# Side-chain changes in a minibinder against a TopBP1 BRCT domain

Target, a BRCT domain of Xenopus laevis DNA topoisomerase 2-binding protein 1-A: VYNMAMADVTISCTSLDKETREDVHHYVQIMGGCVYRDLNVSVTHLIAGEVGSKKYLVAASLEKPILLPSWVKELWEKSNQRIIRYSDV

Starting binder, 65 residues: SPEEEELEEELIKIVKRLAKAFKKDSKELEKPAREFLAEFRGSGLTSKEIKFKIAMALAELLEDD

This is the structural model for those sequences.
């Protein structure tokens, strides 16, 4: 993994269609993070498309960060642009 | 013990947030929360695991309203 932007990040997703969820999983993993299908104690961030699911409400009660899928894509674009531009390999 | 008191204080906050999220009175969750705490405290779980399990158990209870 050459991009460690999410090295300490473990996510679960809620309220996302299959394509969006798979994209989020992909970008989190390529940035050094972990993904779980279910919300568990190791999850650091919840990625949610809408408010109100059980995962959403539990994460909110535990003060876990809850973010839109766009957060993941925007971080990838920033970190990937730097890597591509300078090609430090 | 101070560790038990701290866990209980944190659980009060979690219960309040969860009740607000489900649009319920946190008073309705006090007894179930204490019962789950008593159940999980003797299980060798960390405080982080106990907080998570209680939040999940209460959320499951609230889904049936």
């Amino acid at each position: 993994v050459y991009n460690m932007a999410m090295a300490d990040v473990t996510i679960s997703c809620t309220s996302l269609d299959k394509e969006t969820r798979e994209d989020v999983h992909h970008y989190v993993q390529i940035m050094g993070g972990c993904v779980y299908r279910d919300l568990n104690v190791s999850v650091t961030h919840l990625i949610a498309g809408e408010v109100g699911s059980k995962k959403y409400l539990v994460a909110a009660s535990l003060e876990k960060p809850i973010l839109l899928p766009s957060w993941v894509k925007e971080l990838w674009e920033k970190s990937n642009q730097r890597i591509i531009r300078y090609s430090d390999v | 013990s101070p560790e038990e008191e701290e866990l209980e204080e944190e659980l009060i906050k979690i219960v309040k947030r969860l009740a607000k999220a489900f649009k319920k009175d946190s008073k309705e969750l006090e007894k179930p929360a204490r019962e789950f705490l008593a159940e999980f405290r003797g299980s060798g779980l960390t405080s982080k695991e106990i907080k998570f399990k209680i939040a999940m158990a209460l959320a499951e209870l609230l889904e049936d309203d």

The site comprises a target helix bearing Lys54, Leu57, Val58, Ala60, Ser61 and Leu62, together with loop residues Leu39, Asn40, Val41, Ser53 and Glu63. The binder faces it with helices 1 and 3. All structures and outcomes here are computed, and none is measured. Each step changes the best design so far and is compared with it.

## Step 1: Met56Glu/Glu63Arg

In binder helix 3, Met56 packs against target Val58, and Glu63 forms a salt bridge with target Lys54. Predicted binding is much weaker with the pair of changes, which is discarded. Glu56 only grazes target Lys54 and Val58, while Arg63 touches Lys54 without the bridge. Lost hydrophobic packing and lost charge pairing could both contribute.

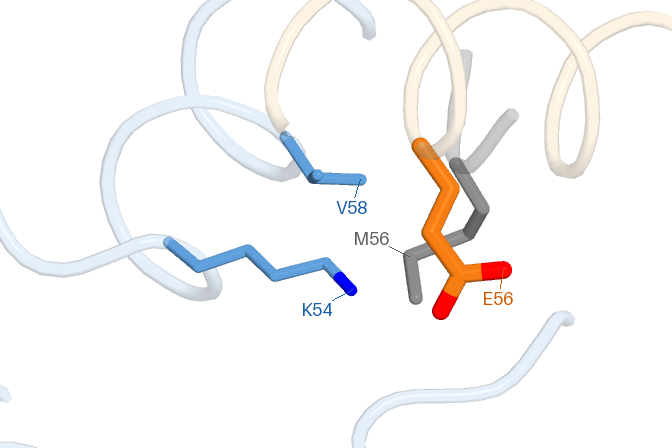
Met56Glu near target Lys54 and Val58, with the old side chain gray, the new one orange and target residues blue. These views use one predicted model apiece and draw its polar contacts as dashes; the discussion ignores those that don't recur across predictions.

## Step 2: Leu18Ile/Lys48Arg

Leu18, in binder helix 1, rests on target Ser61. Lys48, in helix 3, touches target Val41 and lies near the like charge of target Lys64. The variant scores far below the starting design and is dropped. Ile18 still meets Ser61, and Arg48 adds a hydrogen bond to the Val41 backbone while remaining near Lys64. These contacts do not explain the loss.

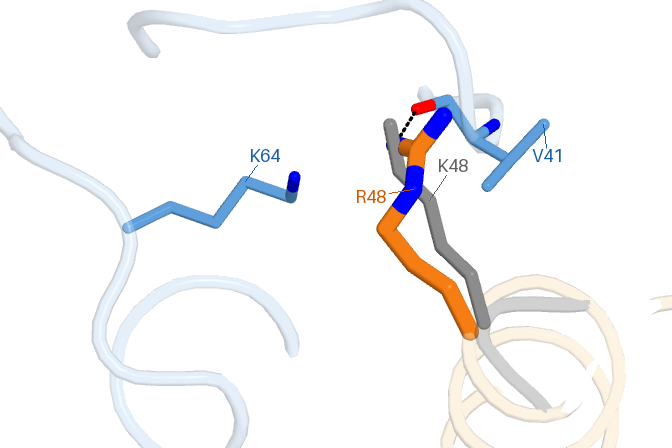
Lys48Arg with target Val41 and Lys64.

## Step 3: Ala59Val/Glu63Arg

Both binder residues address target Lys54 from helix 3, Ala59 by packing and Glu63 through its salt bridge. The combination is predicted to be beneficial and becomes the best design so far. Val59 reaches target Leu57 and Val58 as well as Lys54, and binder Glu60 gains packing on Lys54. Arg63 merely brushes target Ser53, Lys54 and Leu57. Fuller hydrophobic contact at position 59 is a plausible cause, although neither change is tested alone.

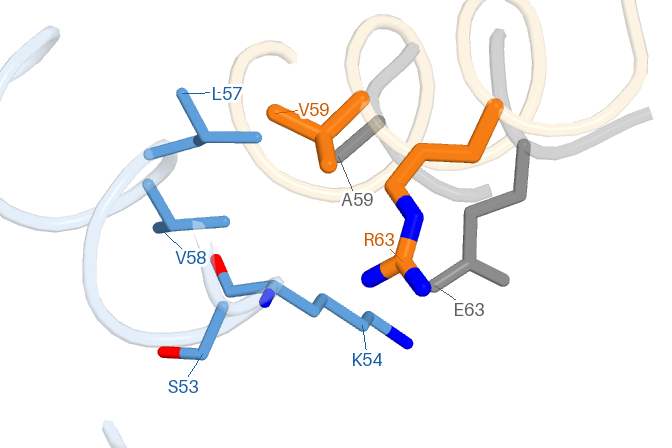
Ala59Val/Glu63Arg with target Ser53, Lys54, Leu57 and Val58.

## Step 4: Ala55Phe/Val59Ile

Binder Ala55 sits against target Leu62, and Val59, one helical turn along, covers target Lys54, Leu57 and Val58. With both enlarged, the design is far less likely to bind, by the model, and is set aside. No reliable bound arrangement emerges. The added bulk may keep helix 3 from seating on the target helix.

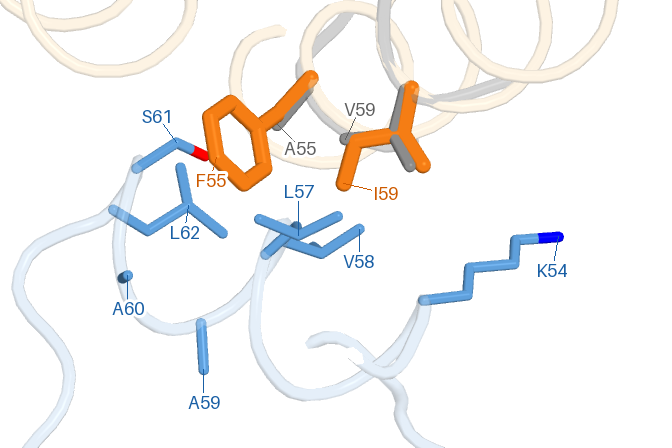
Ala55Phe/Val59Ile superimposed on the earlier design's pose, with target residues Lys54 and Leu57 through Leu62.

## Step 5: Leu18Phe

Binder Leu18 packs on target Ser61. An aromatic ring in its place is predicted to be strongly deleterious, so leucine stays. The model cannot place this variant on the target with confidence. Because the change is made alone, it suggests that position 18 is sensitive to side-chain shape, either at the interface or within the binder's own fold.

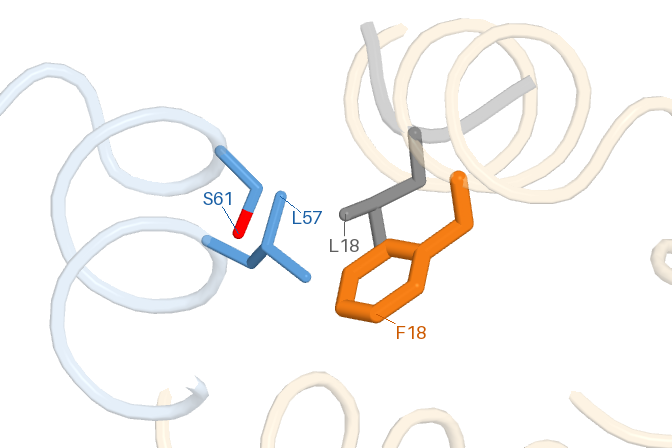
Leu18Phe with target Leu57 and Ser61.

## Step 6: Pro32Leu

Pro32 lies in binder helix 2 and has no persistent contact with the target. The modelled interface improves, and the change is carried forward. Leu32 also stays off the target, though binder Arg63 now packs on target Lys54. Proline lacks the backbone amide hydrogen used in helical hydrogen bonding, so replacing it may steady the scaffold and help indirectly.

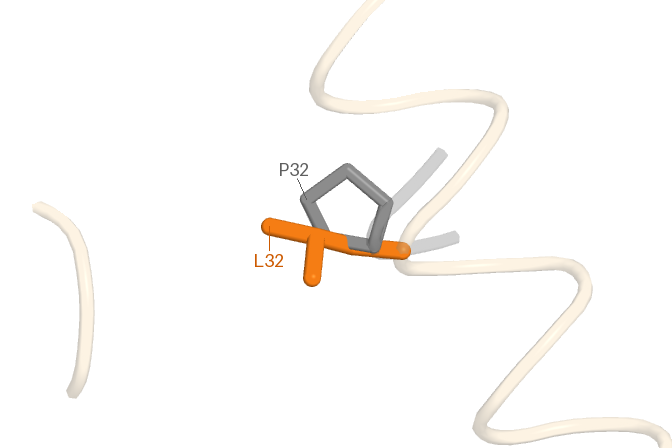
Pro32Leu, with no target residue near enough to be drawn.

## Step 7: Arg17Tyr/Glu60Val/Arg63Glu

Arg17, in binder helix 1, packs on target Ser61 and Glu63, hydrogen-bonds to the backbone of the former and forms a salt bridge with the latter. Binder Glu60 bridges to target Lys54, which binder Arg63 also touches. The set is predicted to be neutral and is not adopted.

Tyr17 lies against target Ala60 and Ser61, Val60 hardly reaches Lys54, and the binder's Glu63 packs on it. Binder Phe52 gains contact with target Val58. New packing may offset the lost polar bonds, and neither salt bridge appears indispensable.

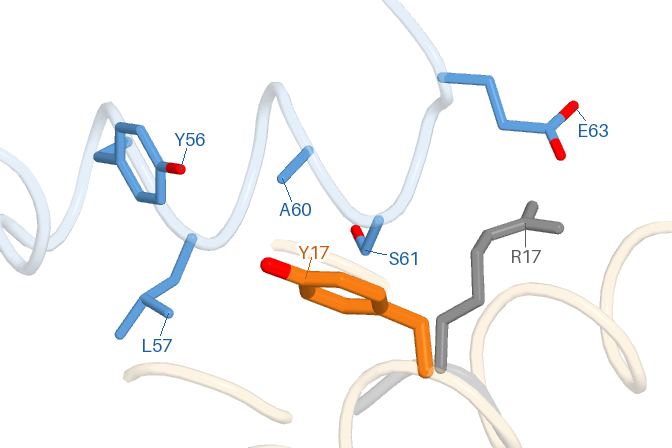
Arg17Tyr with target Tyr56, Leu57, Ala60, Ser61 and Glu63.

## Step 8: Arg17Lys/Lys51Gln/Glu60Arg

Binder Arg17 engages target Ser61 and Glu63, Lys51 in helix 3 skims target Leu62, and Glu60 pairs with target Lys54. This variant scores far below the best design so far and is discarded. Its placement on the target is uncertain. Arg60 would put a positive charge beside Lys54, which may be costlier than simply removing the acid, but the other changes could share the blame.

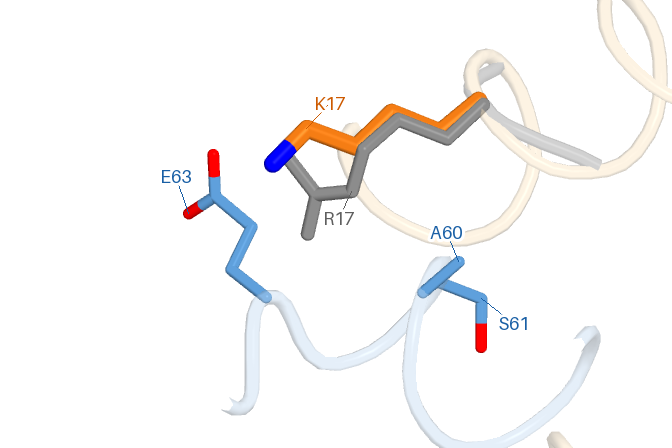
Arg17Lys overlaid on the earlier design's pose, with target Ala60, Ser61 and Glu63.

## Step 9: Val59Glu

Binder Val59 contacts target Leu57, Val58 and Lys54. With glutamate here, predicted binding is much weaker, and valine is retained. Glu59 still touches Lys54 and Val58, but loses Leu57 and forms no salt bridge. A carboxylate probably pays heavily for shedding water against this largely nonpolar patch, despite the lysine nearby.

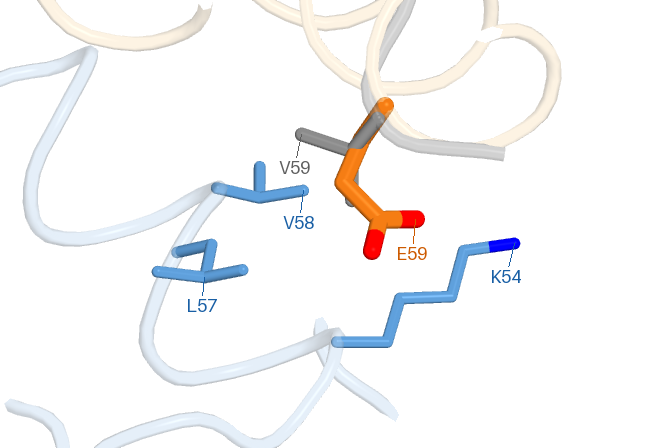
Val59Glu with target Lys54, Leu57 and Val58.

## Step 10: Lys48Asp

Binder Lys48 lies against target Val41. Reversing its charge leaves the modelled interface about as good as before, and the change is not kept at this step. The shorter Asp48 makes only glancing contact with Val41, while binder Phe52 picks up target Val58. The lysine's contact therefore seems to contribute little.

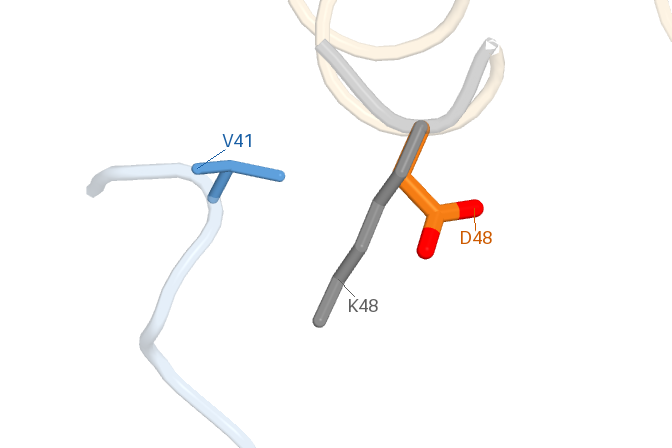
Lys48Asp with target Val41.

## Step 11: Leu18Gln/Glu49Gly

Binder Leu18 meets target Ser61, and Glu49 in helix 3 packs on target Val41. The modelled interface deteriorates sharply, and both changes are dropped. Gln18 adds a hydrogen bond to Ser61 and binder Phe52 gains target Leu62, but Gly49 scarcely touches Val41. The new bond may not repay the loss of leucine's fit, and glycine may also loosen helix 3.

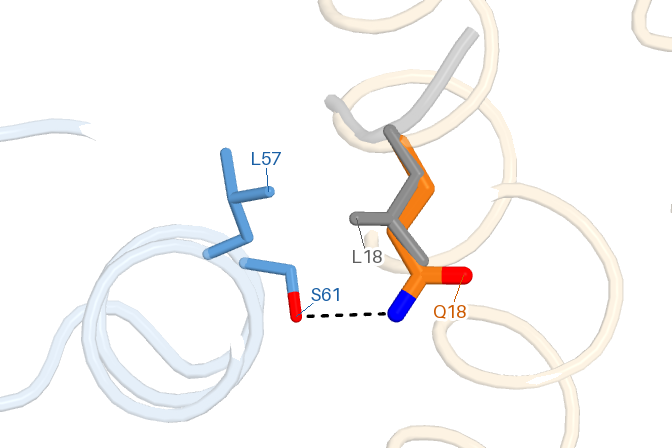
Leu18Gln with target Leu57 and Ser61.

## Step 12: Ser47Pro

Ser47, in binder helix 3, makes no lasting contact with the target. The change is predicted to be neutral, and serine remains. Pro47 likewise stays clear of the target. Proline is often tolerated near the start of a helix, which may explain why it costs little here.

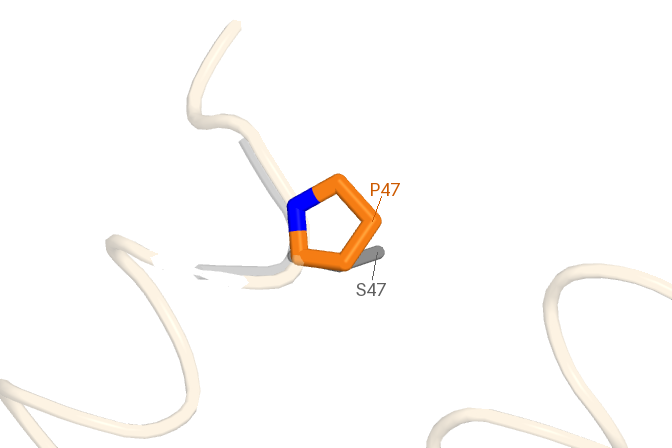
Ser47Pro, with no target residue within drawing range.

## Step 13: Phe22Asp/Arg63Asp

Phe22, in binder helix 1, covers target Leu57, and binder Arg63 packs on target Lys54. The variant is less likely to bind, by the model, and is not kept. Asp22 loses steady contact with the target, although binder Leu18 now reaches Leu57 and Asp63 forms a salt bridge with Lys54. The bridge apparently fails to make up for the missing aromatic ring.

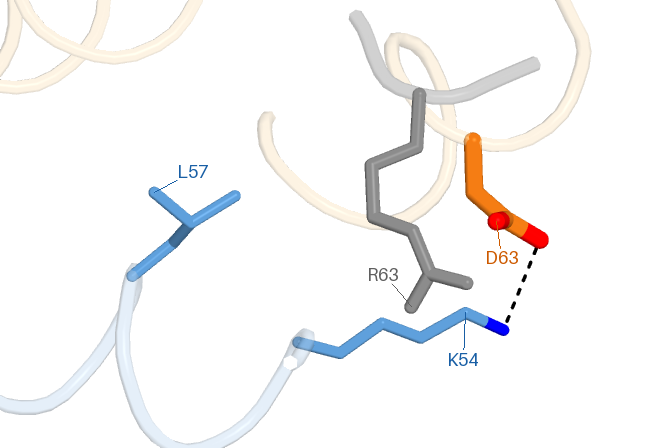
Arg63Asp with target Lys54 and Leu57.

## Step 14: Glu49Gln/Phe52Leu/Val59Ile

Along binder helix 3, Glu49 touches target Val41, Phe52 spans target Leu39, Asn40 and Val41, and Val59 meets target Lys54, Leu57 and Val58. Together the changes are predicted to be highly deleterious, and they are discarded. Gln49 keeps Val41, but Leu52 loses Leu39 and Ile59 loses Lys54. Binder Arg17 also stops packing on target Ser61. This may reflect a shift of the whole binder, which cannot be assigned to one change.

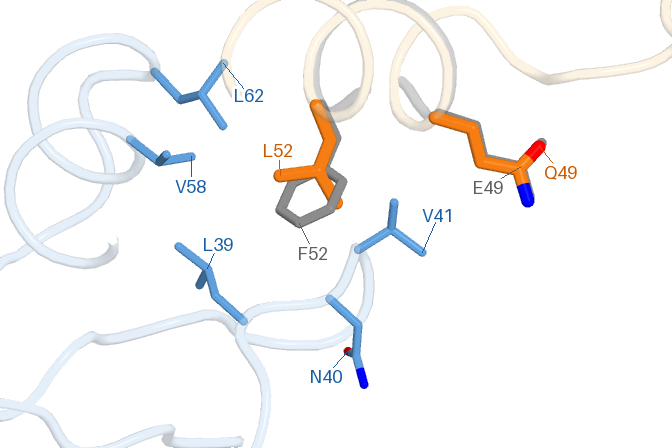
Phe52Leu and Glu49Gln with target Leu39, Asn40, Val41, Val58 and Leu62.

## Step 15: Lys48Asp/Phe52Leu/Glu60Asp

Binder Lys48 and Phe52 lie on the target loop around Val41, while binder Glu60 both packs on and bridges to target Lys54. Predicted binding is stronger, and this variant becomes the best design so far.

Asp48 only skims Val41, Leu52 holds target Leu39, Asn40 and Val41, and Asp60 preserves the bridge. Binder Met56 gains target Leu39, so the shorter side chains may let helix 3 settle more snugly. Lys48Asp alone is neutral in step 10, which points to the other changes or their combination. Leu52 is evidently compatible with the site, despite step 14.

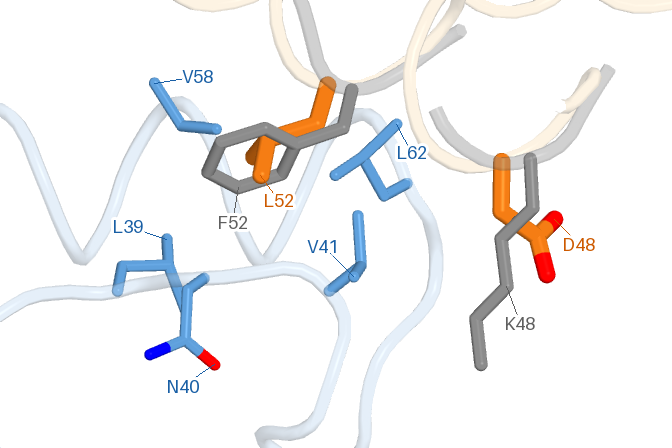
Phe52Leu and Lys48Asp with target Leu39, Asn40, Val41, Val58 and Leu62.

## Step 16: Leu18Glu/Lys51Asn

Binder Leu18 rests on target Ser61, and Lys51 lightly touches target Leu62. The result scores far below the best design so far, which stands. The model finds no dependable binding geometry. Partly burying a charge at position 18 is a likely cost, consistent with the poor showing of every other variant that replaces this leucine.

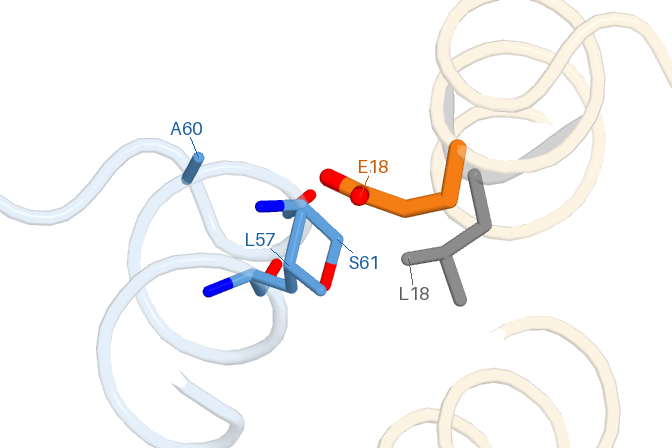
Leu18Glu placed on the earlier design's pose, with target Leu57, Ala60 and Ser61.

## Step 17: Glu49Trp/Ala55Met/Val59Ile

Binder Glu49 contacts target Val41, Ala55 contacts target Leu62, and Val59 contacts target Lys54, Leu57 and Val58. The modelled interface deteriorates markedly, and none of the changes is kept.

Trp49 adds target Asn40 and Met55 keeps Leu62. Ile59 loses Lys54, on which binder Asp60 now packs. In helix 1, Ile14 loses its packing on target Leu62, and Arg17 and Leu18 lose theirs on target Ser61. Extra bulk on helix 3 may lever helix 1 away.

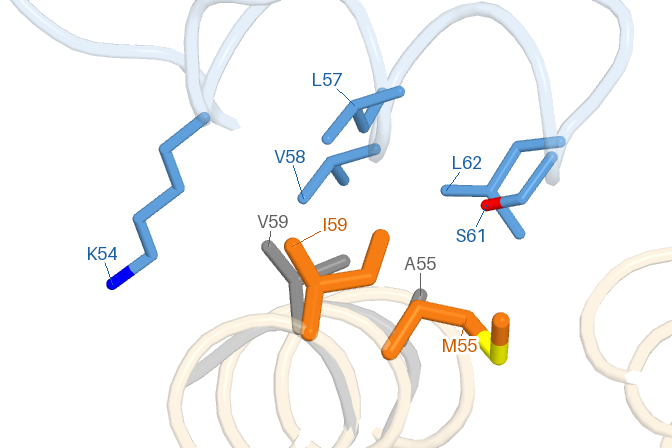
Val59Ile and Ala55Met with target Lys54, Leu57, Val58, Ser61 and Leu62.

## Step 18: Ile14Leu/Asp48Tyr/Leu52Gln

Ile14, in binder helix 1, packs on target Ser61 and Leu62. Binder Asp48 grazes target Val41, and Leu52 covers target Leu39, Asn40 and Val41. By the model, the variant is much less likely to bind, and it is dropped. No trustworthy pose is obtained. Polar glutamine may suit the loop's nonpolar side chains poorly, though its effect cannot be separated from the others.

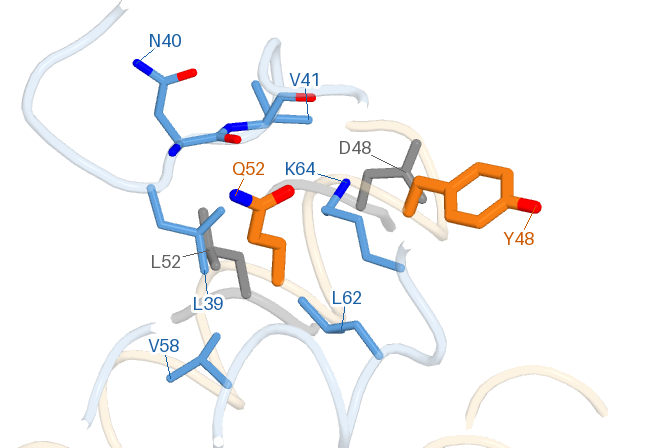
Leu52Gln and Asp48Tyr with target Leu39, Asn40, Val41, Val58, Leu62 and Lys64.

## Final design

The overall best comes from step 15 and carries Pro32Leu/Lys48Asp/Phe52Leu/Ala59Val/Glu60Asp/Glu63Arg. It scores far above the starting design, and its interface is predicted with confidence.

Final binder: SPEEEELEEELIKIVKRLAKAFKKDSKELEKLAREFLAEFRGSGLTSDEIKLKIAMALVDLLRDD

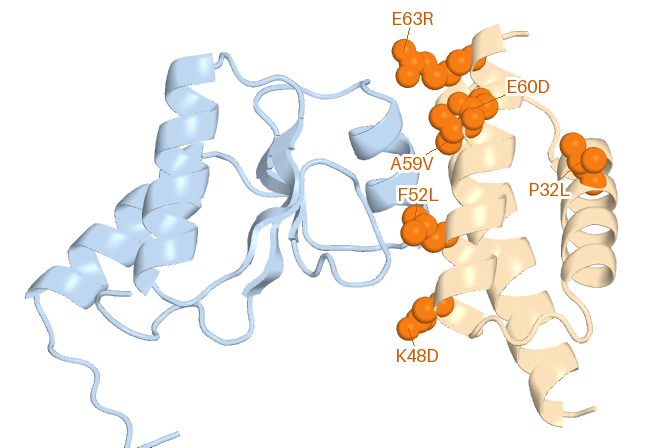
The final complex, with the target pale blue, the binder pale orange and side chains that differ from the start as orange spheres.

## What the predictions favor at this site

The predictions favor a closely fitted, mostly nonpolar face on binder helix 3. Val59 covers target Lys54, Leu57 and Val58, and Ala55 keeps a small side chain against target Leu62. Met56 reaches target Leu39, Lys54 and Val58, while Leu52 lies on the Leu39–Val41 loop, with Glu49 also touching Val41. On helix 1, the favored side chains are hydrophobic: Ile14 on target Ser61 and Leu62, Leu18 on Ser61, and Phe22 on target Leu57.

Polar contacts appear more negotiable. Binder Asp60 pairs with target Lys54, and Arg17 with target Glu63 and the Ser61 backbone, yet a variant lacking both salt bridges is predicted to be neutral. Away from the interface, leucine is favored over proline at binder position 32.

The model argues most directly against glutamate at binder position 59 and phenylalanine at 18. On evidence from combined changes, it also disfavors other replacements of Leu18, bulk at 55, isoleucine at 59, acids at 22 or 56, glutamine at 52 and arginine at 60. Throughout, an added hydrogen bond or salt bridge does not rescue a variant that also gives up a well-fitted hydrophobic side chain.